# Fitting a nanobody to the helix and loops of a ferredoxin

The site on this Bacteroidota ferredoxin poses a problem of mixed chemistry. A short helix and its neighbouring loops place leucine, isoleucine and phenylalanine right beside lysines, acids and amides. A binder has to cover the greasy groups without stranding the polar ones away from water.

Target sequence: MINITIIDQDNNEHKIELDENCGLNLMEVCKTNDIDVEGVCGGMALCATCHCLVESNHKLEKKQDAEIAMLNQCFNLEKNSRLSCQIQVSKEIDGLNIRLIGDY

Starting nanobody (VHH): QVKLEESGGGLVQAGGSLRLSCAASGSISSFIWVGWFRQAPGKEREFVADIRGIAGITYYADSVKGRFTIYRDNYKNTVYLQMNSLKPEDTAVYYCNAYDLADEEEYWGQGTQVTVSS

The predicted pose of the binder on its target:
């Protein structure tokens, strides 16, 4: 089991315990926990609604070219920007803090 | 290797104008921004302005809003900072700054001095 923290767009903090082998990405975790995320892209097609800020110190998987291209189109882009659909649940993200900032 | 070269600094009287240039060379396709920071003697380096993403969305520090304008020329791979209505408080070394999402590296120019006399 791992623990992550998700801060939603209303600045509400959600502390979530997960099975590290659940096979979900963080966009899917938000949806299954009724955290307001419009992942209209379905995780296969990237979009700005998954835009989040990683606010903890973790070495995440390297961004693929498609993620970089989509991030370059996002508002409020920061150094710690990622797409939540590109962050897989694993033991390596235990203690992760993210802030949802996606916009339409 | 990415290189950033600033130009356009100098001495100007208060109320005057300067245009800074930042020319980028090397592999720049993954830059998420190019912009400017400044550092006055004895102070921390502070954000001035940047231009982000393919859409070219601009951001400004409150202290320069309405006086400074950032824009880019994609043909020349150059970002400009037009500085109008300059004040003595704007006196600093101005640094060009870029961030590359692909290699997660920050790049800095060598700086250009701007001096605003009263």
């Amino acid at each position: 089991m791992i623990n992550i923290t998700i801060i939603d767009q209303d600045n509400n903090e959600h502390k979530i315990e997960l099975d590290e082998n659940c096979g979900l990405n963080l966009m899917e975790v938000c949806k299954t926990n009724d955290i307001d995320v419009e992942g209209v892209c379905g995780g296969m097609a990237l979009c700005a609604t998954c835009h989040c800020l990683v606010e903890s110190n973790h070495k995440l998987e390297k961004k693929q070219d498609a993620e970089i291209a989509m991030l370059n189109q996002c508002f409020n882009l920061e150094k710690n920007s990622r797409l939540s659909c590109q962050i897989q649940v694993s033991k390596e993200i235990d203690g992760l803090n993210i802030r949802l900032i996606g916009d339409y | 290797q990415v290189k950033l070269e600033e130009s356009g600094g100098g001495l100007v009287q208060a109320g005057g104008s300067l245009r800074l240039s930042c020319a980028a060379s090397g592999s720049i396709s993954s830059f998420i921004w190019v912009g400017w920071f400044r550092q006055a003697p004895g102070k921390e380096r502070e954000f001035v302005a940047d231009i982000r993403g393919i859409a070219g969305i601009t951001y400004y520090a409150d202290s320069v809003k309405g006086r400074f304008t950032i824009y880019r020329d994609n043909y020349k791979n150059t970002v400009y900072l037009q500085m109008n209505s300059l004040k003595p408080e704007d006196t600093a070394v101005y640094y060009c700054n870029a961030y590359d999402l692909a290699d997660e590296e920050e790049y800095w120019g060598q700086g250009t001095q701007v001096t605003v006399s009263s």

Residues are numbered sequentially along each chain, without an antibody numbering scheme. All structures and binding effects here are computed, and only experiments could confirm them.

In the starting model, the binder's CDR1 lays Ile32 against target Leu77, and Trp33 along target Glu78 and Lys79. CDR2 anchors through Arg52 and Ile54, while its Ile57 touches target Phe75. CDR3 brings Leu101 to the helix and Tyr99 to target Lys79, with binder Glu104 and Glu106 forming salt bridges to target Lys63 and Lys79, respectively. Every mutation below is in the binder.

## Trial 1: Y99A and E106D

Y99A with E106D is predicted to weaken binding. Both CDR3 residues originally meet target Lys79, the tyrosine through packing and the glutamate through charge. Removing the ring while shortening the acid may leave that lysine poorly held, although the variant has no reliable docked structure to check.

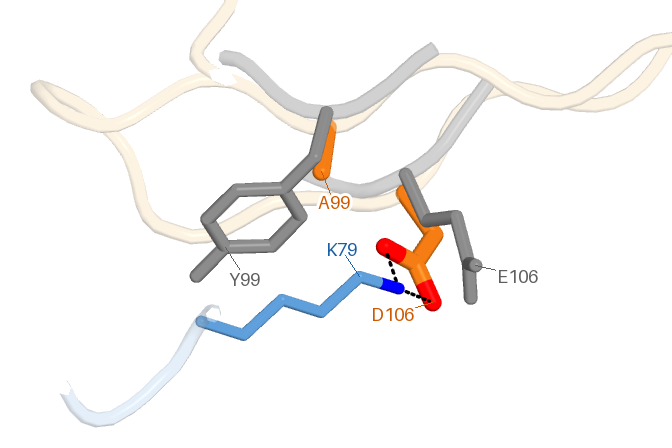
E106D and Y99A near target Lys79, with old side chains in gray, new ones in orange and target residues in blue. The close-ups each come from a single predicted structure, whose polar contacts are dashed; some don't hold up in repeat predictions, and the text doesn't count them.

## Trial 2: R52H and Y99L

R52H with Y99L scores below the starting design. Binder Arg52 hydrogen bonds to the backbone of target Leu77 and forms a salt bridge with Glu78. Histidine is shorter and mostly neutral, so it probably cannot do both jobs. Leucine also removes the flat ring beside target Lys79, and the variant's placement becomes uncertain.

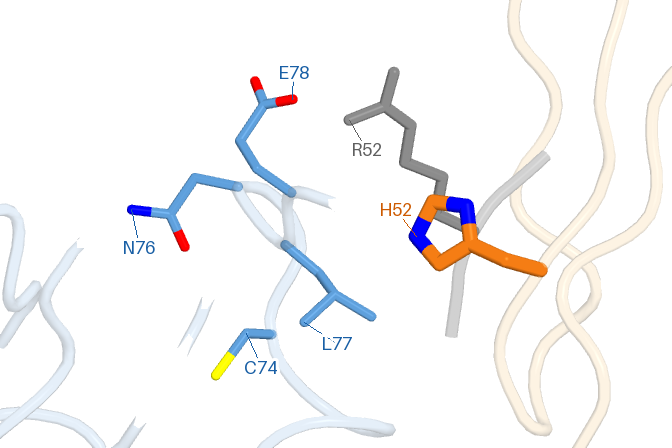
R52H beside target Cys74, Asn76, Leu77 and Glu78.

## Trial 3: W33N, L101Y and E106D

W33N, L101Y and E106D together come out far behind in the prediction. Asparagine gives up the broad surface that tryptophan offers target Glu78 and Lys79. Tyrosine brings a ring and a hydroxyl to where leucine meets target Lys63, Ile68 and Leu71. No dependable complex emerges, and the shortened acid's share of the loss is unknown.

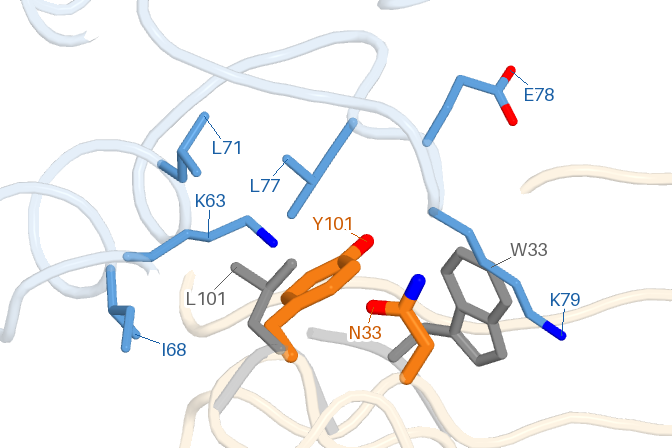
L101Y and W33N with target Lys63, Ile68, Leu71, Leu77, Glu78 and Lys79.

## Trial 4: I32F and I54R

I32F with I54R is predicted to weaken binding. Binder Ile32 touches target Leu77, while Ile54 rests against target Asn72 and shares a backbone hydrogen bond with it. Larger side chains might disturb these close fits, but the docking is too uncertain to tell.

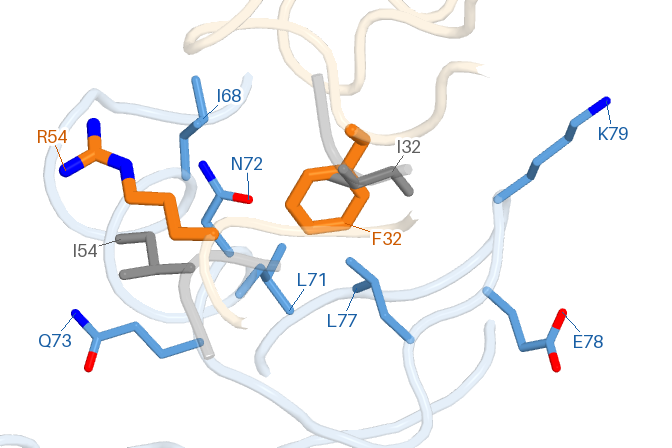
I32F and I54R near target Ile68, Leu71, Asn72, Gln73 and Leu77 through Lys79.

## Trial 5: Y99M and L101Y

Y99M with L101Y scores far below the start, and the model cannot settle on a binding arrangement. Flexible methionine replaces the ring against target Lys79, and a polar hydroxyl arrives near the hydrophobic Ile68 and Leu71. Either could be costly.

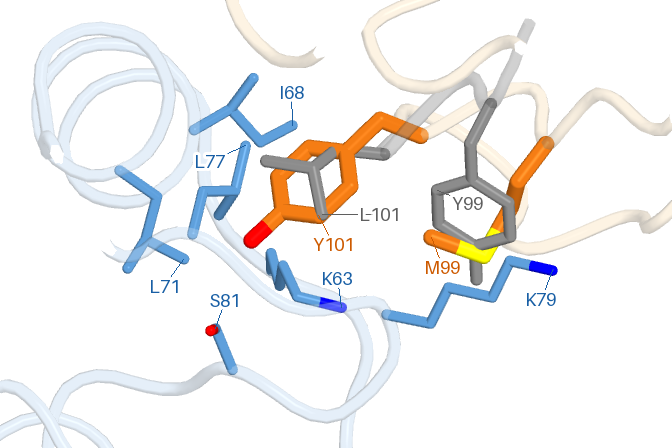
L101Y and Y99M near target Lys63, Ile68, Leu71, Leu77, Lys79 and Ser81.

## Trial 6: G53L and L101F

G53L with L101F is predicted to weaken binding greatly. Binder Gly53 only grazes target Asn72, but it lies between the anchors Arg52 and Ile54, where a side chain could crowd or reshape CDR2. Phenylalanine simultaneously enlarges the residue facing the helix. With no trustworthy complex, the two effects cannot be separated.

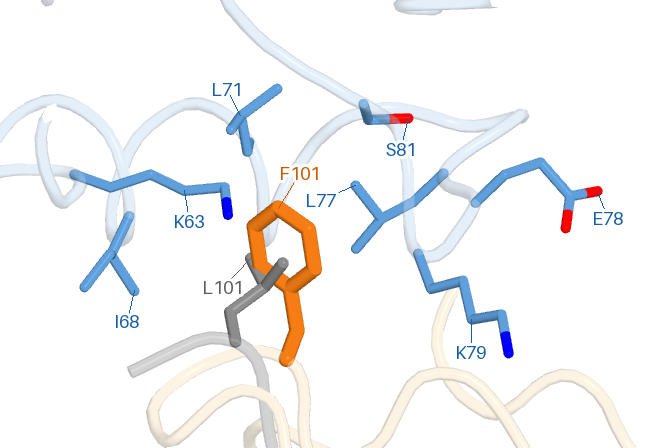
L101F among target Lys63, Ile68, Leu71, Leu77, Glu78, Lys79 and Ser81.

## Trial 7: R52I, Y59F and L101I

R52I, Y59F and L101I come out behind in the prediction, without a convincing docked model. Isoleucine cannot reproduce the arginine's bonds to target Leu77 and Glu78, which is a plausible cause. The variant also loses a hydroxyl at position 59, which skims target Asn76, and moves the side-chain branch at 101 closer to the backbone.

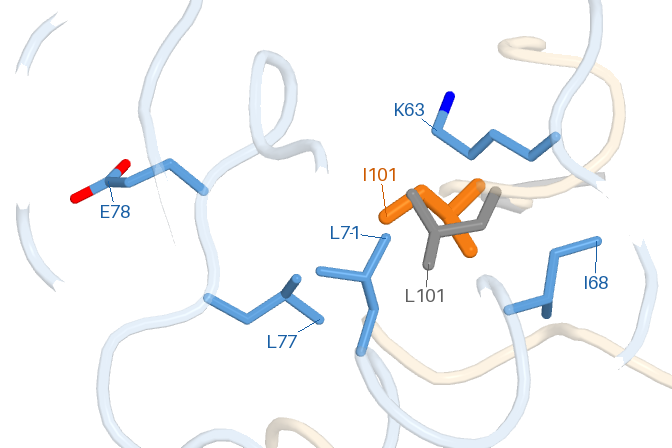
L101I with target Lys63, Ile68, Leu71, Leu77 and Glu78.

## Trial 8: G53L, L101M and A102F

G53L, L101M and A102F score far below the starting design. Methionine replaces leucine against the helix, and a ring replaces an alanine that brushes target Lys62 and Ile68. The binding mode is again unresolved. G53L recurring in a large loss casts suspicion on it, though position 101 changes both times.

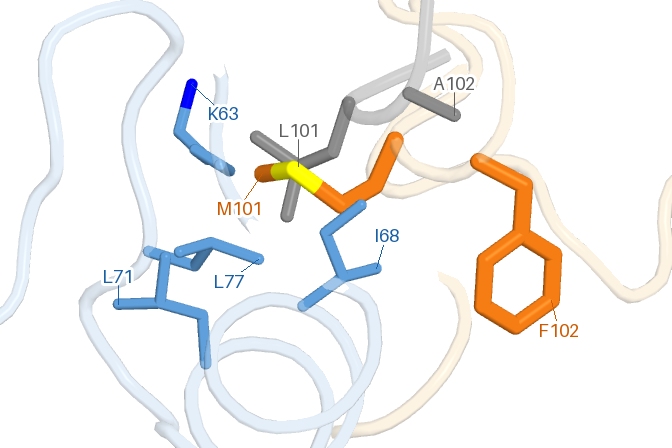
L101M and A102F beside target Lys63, Ile68, Leu71 and Leu77.

## Trial 9: I54T and Y99K

A large drop in binding is predicted for I54T with Y99K. Threonine offers target Asn72 less nonpolar surface than isoleucine does, and the new lysine would put a positive charge beside target Lys79. Repulsion is a reasonable guess, but no credible complex is available to confirm it.

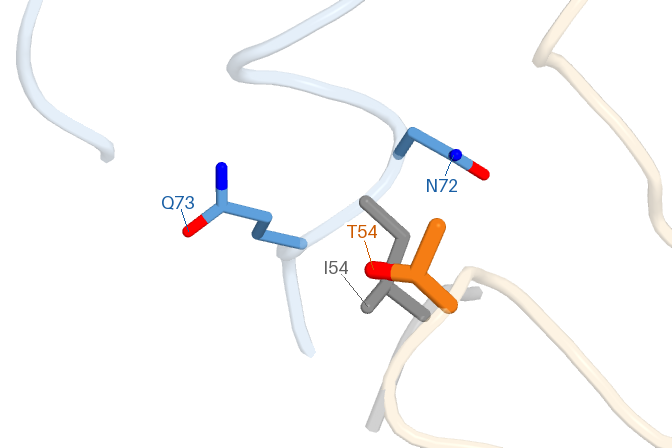
I54T next to target Asn72 and Gln73.

## Trial 10: R52Y and Y99W

R52Y with Y99W comes out far behind in the prediction and has no well-defined placement. Tyrosine cannot form a salt bridge with target Glu78, and tryptophan changes the shape presented to Lys79. Keeping an aromatic at 99 is evidently not enough in this pairing. The start remains the best design so far.

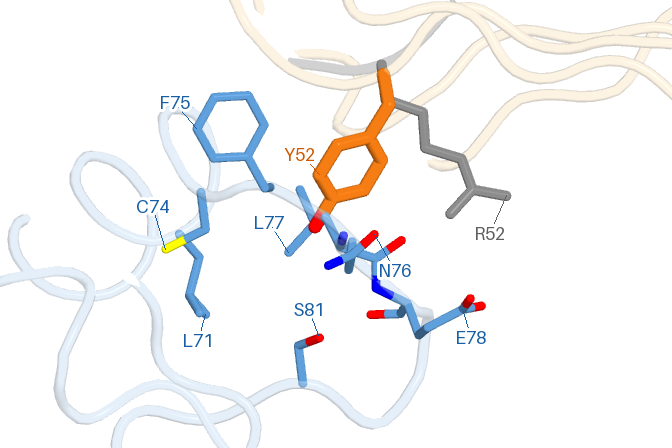
R52Y laid onto the earlier design's pose, with target Leu71, Cys74 through Glu78, and Ser81.

## Trial 11: F31M and A102F

F31M with A102F leaves predicted binding about the same. Binder Phe102 now rests against target Ile68, but Leu101 loses Leu71, and Met31 gives up the faint contact that phenylalanine had with target Asn72. The gains and losses may cancel, and neither mutation is kept.

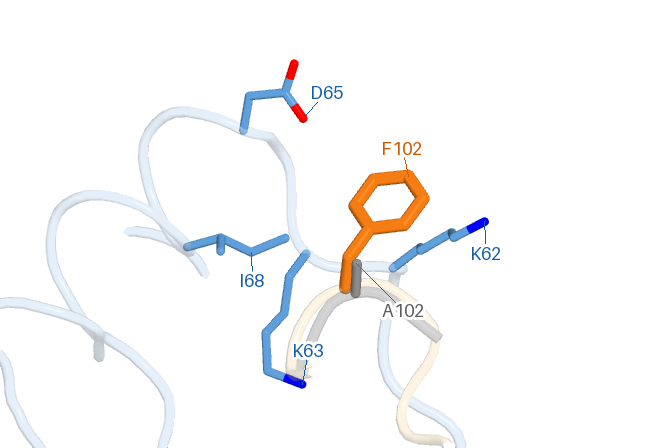
A102F near target Lys62, Lys63, Asp65 and Ile68.

## Trial 12: S29F and E106D

S29F with E106D is predicted to strengthen binding, and both carry forward in the best design so far. Binder Ser29 has no consistent contact, whereas phenylalanine just reaches target Ile68. Asp106 keeps the salt bridge to target Lys79, so the shorter acid can do that job. Binder Leu101 also trades target Leu71 for Leu77. These modest shifts do not reveal which mutation supplies the gain.

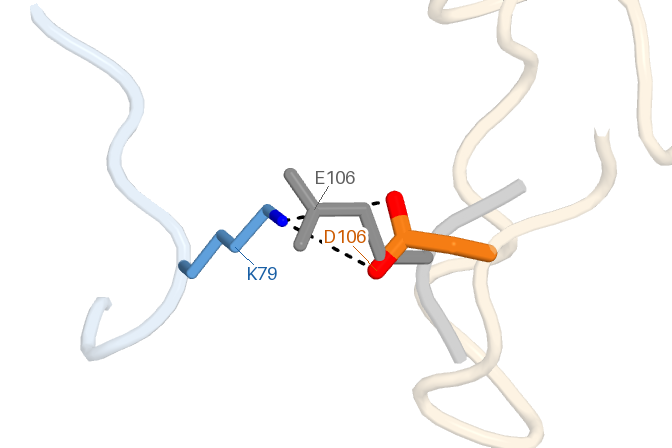
E106D beside target Lys79.

## Trial 13: I32L and A55R

I32L with A55R scores above the best design so far, and both are kept. Binder position 32, by now lying against target Asn72, holds that contact as leucine. Where Ala55 only brushes Asn72, Arg55 hydrogen bonds to the backbone of target Gln73 and lies against Phe75. Arginine's long chain and hydrogen-donating tip suit a ring beside an exposed carbonyl, making it the likelier contributor, though it is not tested alone.

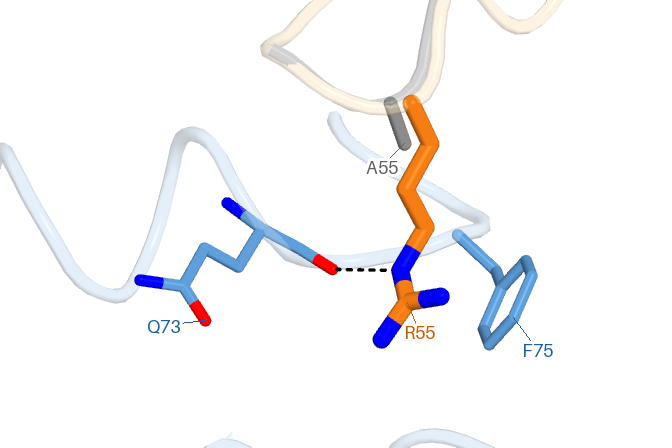
A55R with target Gln73 and Phe75.

## Trial 14: L32M, L101I and A102T

L32M, L101I and A102T are predicted to weaken binding sharply, and the docking becomes unreliable. Beforehand, binder Leu101 touches target Ile68 and Leu77 and makes a backbone hydrogen bond to Lys63, while Ala102 skims Ile68. Adjacent beta-branched residues could distort this stretch of CDR3. Methionine may also fit target Asn72 differently from leucine.

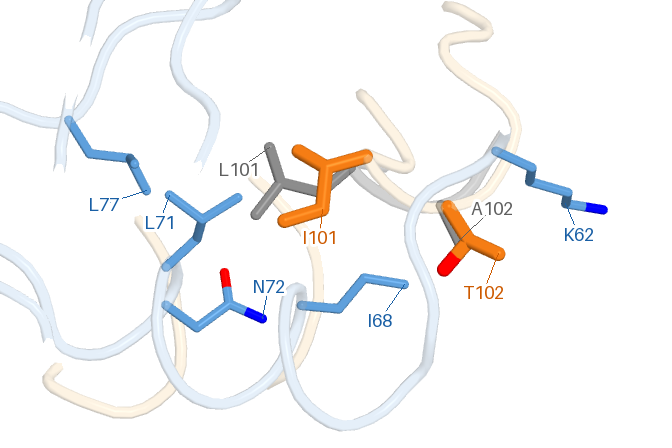
L101I and A102T near target Lys62, Ile68, Leu71, Asn72 and Leu77.

## Trial 15: W33F, V34M and L101F

W33F, V34M and L101F come out ahead in the prediction, and all carry forward. The smaller ring at 33 still covers target Leu77, Glu78 and Lys79. Binder Phe101 keeps the backbone bond to Lys63 and the contact with Leu77, but exchanges Ile68 for Glu78. CDR1 closes on the helix, with Phe29 meeting target Asp65, and Ser30 and Leu32 meeting Ile68. Position 34 makes no lasting target contact in either form.

Shrinking one side chain while enlarging another may allow this repacking. L101F also appears in the large loss of trial 6, so its value seems to depend on its neighbours.

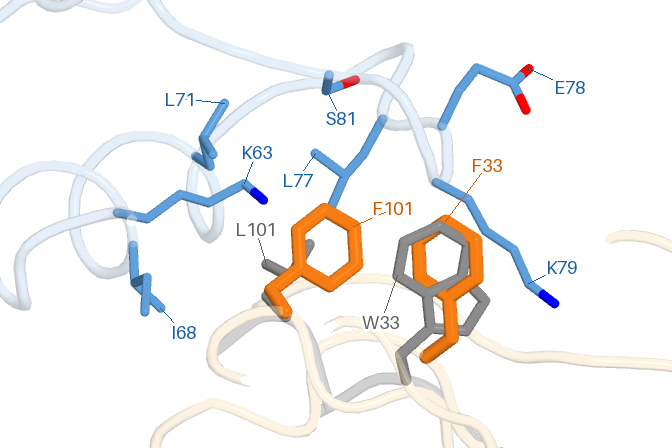
L101F and W33F with target Lys63, Ile68, Leu71, Leu77, Glu78, Lys79 and Ser81.

## Trial 16: F33Y and E104A

F33Y with E104A scores below the best design so far. Tyrosine retains the contacts with target Leu77, Glu78 and Lys79, and binder Phe101 gains Lys79. Alanine, however, gives up the salt bridge to target Lys63. That missing charge pair is the most visible explanation, although the new hydroxyl could contribute.

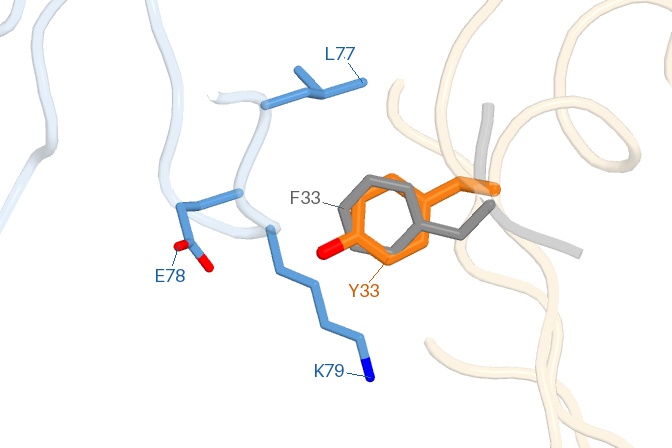
F33Y against target Leu77, Glu78 and Lys79.

## Trial 17: F33D and F101Y

F33D with F101Y falls far behind in the prediction and yields no believable complex. Aspartate removes a ring from target Leu77 and puts negative charge near Glu78. Tyrosine adds a hydroxyl to the other ring covering those residues, which may be costly to bury without a partner.

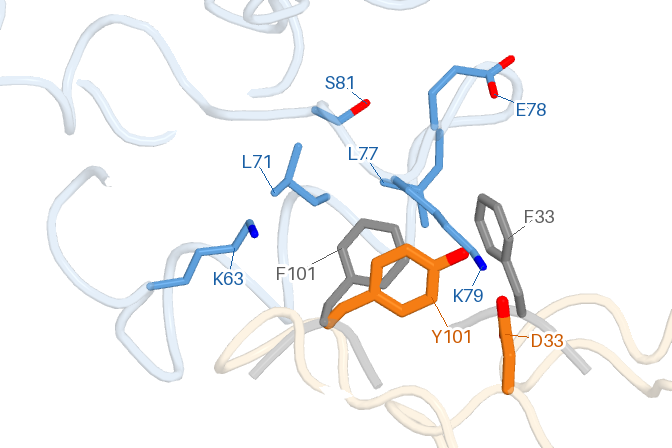
F101Y and F33D near target Lys63, Leu71, Leu77, Glu78, Lys79 and Ser81.

## What this target wants from a binder

The best design overall comes from trial 15 and carries S29F, I32L, W33F, V34M, A55R, L101F and E106D. It scores far above the start, with a confidently predicted interface.

Final sequence: QVKLEESGGGLVQAGGSLRLSCAASGSIFSFLFMGWFRQAPGKEREFVADIRGIRGITYYADSVKGRFTIYRDNYKNTVYLQMNSLKPEDTAVYYCNAYDFADEEDYWGQGTQVTVSS

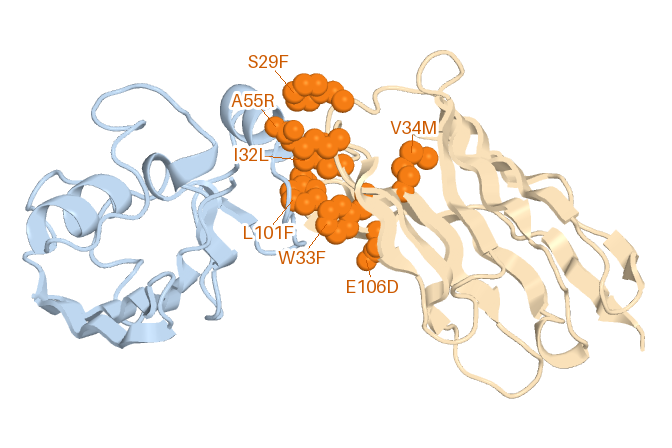
The final complex, with the target pale blue, the binder pale orange and side chains that differ from the start shown as orange spheres.

The predictions favor nonpolar cover for the helix and the adjoining loop. Binder Phe29 spans target Asp65, Ile68 and Ala69, and Leu32 reaches Ile68, Leu71, Asn72 and Leu77. Binder Phe33 and Phe101 share target Leu77 and Glu78, while Tyr99 lies along Lys79.

Around that packing, they favor matched polar partners. Binder Arg52 serves target Glu78 and the Leu77 backbone, Ile54 holds its backbone against Asn72, and Arg55 engages Gln73 and Phe75. Acids at binder positions 104 and 106 answer target Lys63 and Lys79.

Because mutations always come in groups, the cautions are inferences. The predictions argue against replacing Arg52, Ile54 or Tyr99 with the residues tried, putting leucine at 53, or removing the charge at 104. They also disfavor small polar residues at 33 and tyrosine or isoleucine at 101, where phenylalanine is favored in the company of Phe33 and Met34.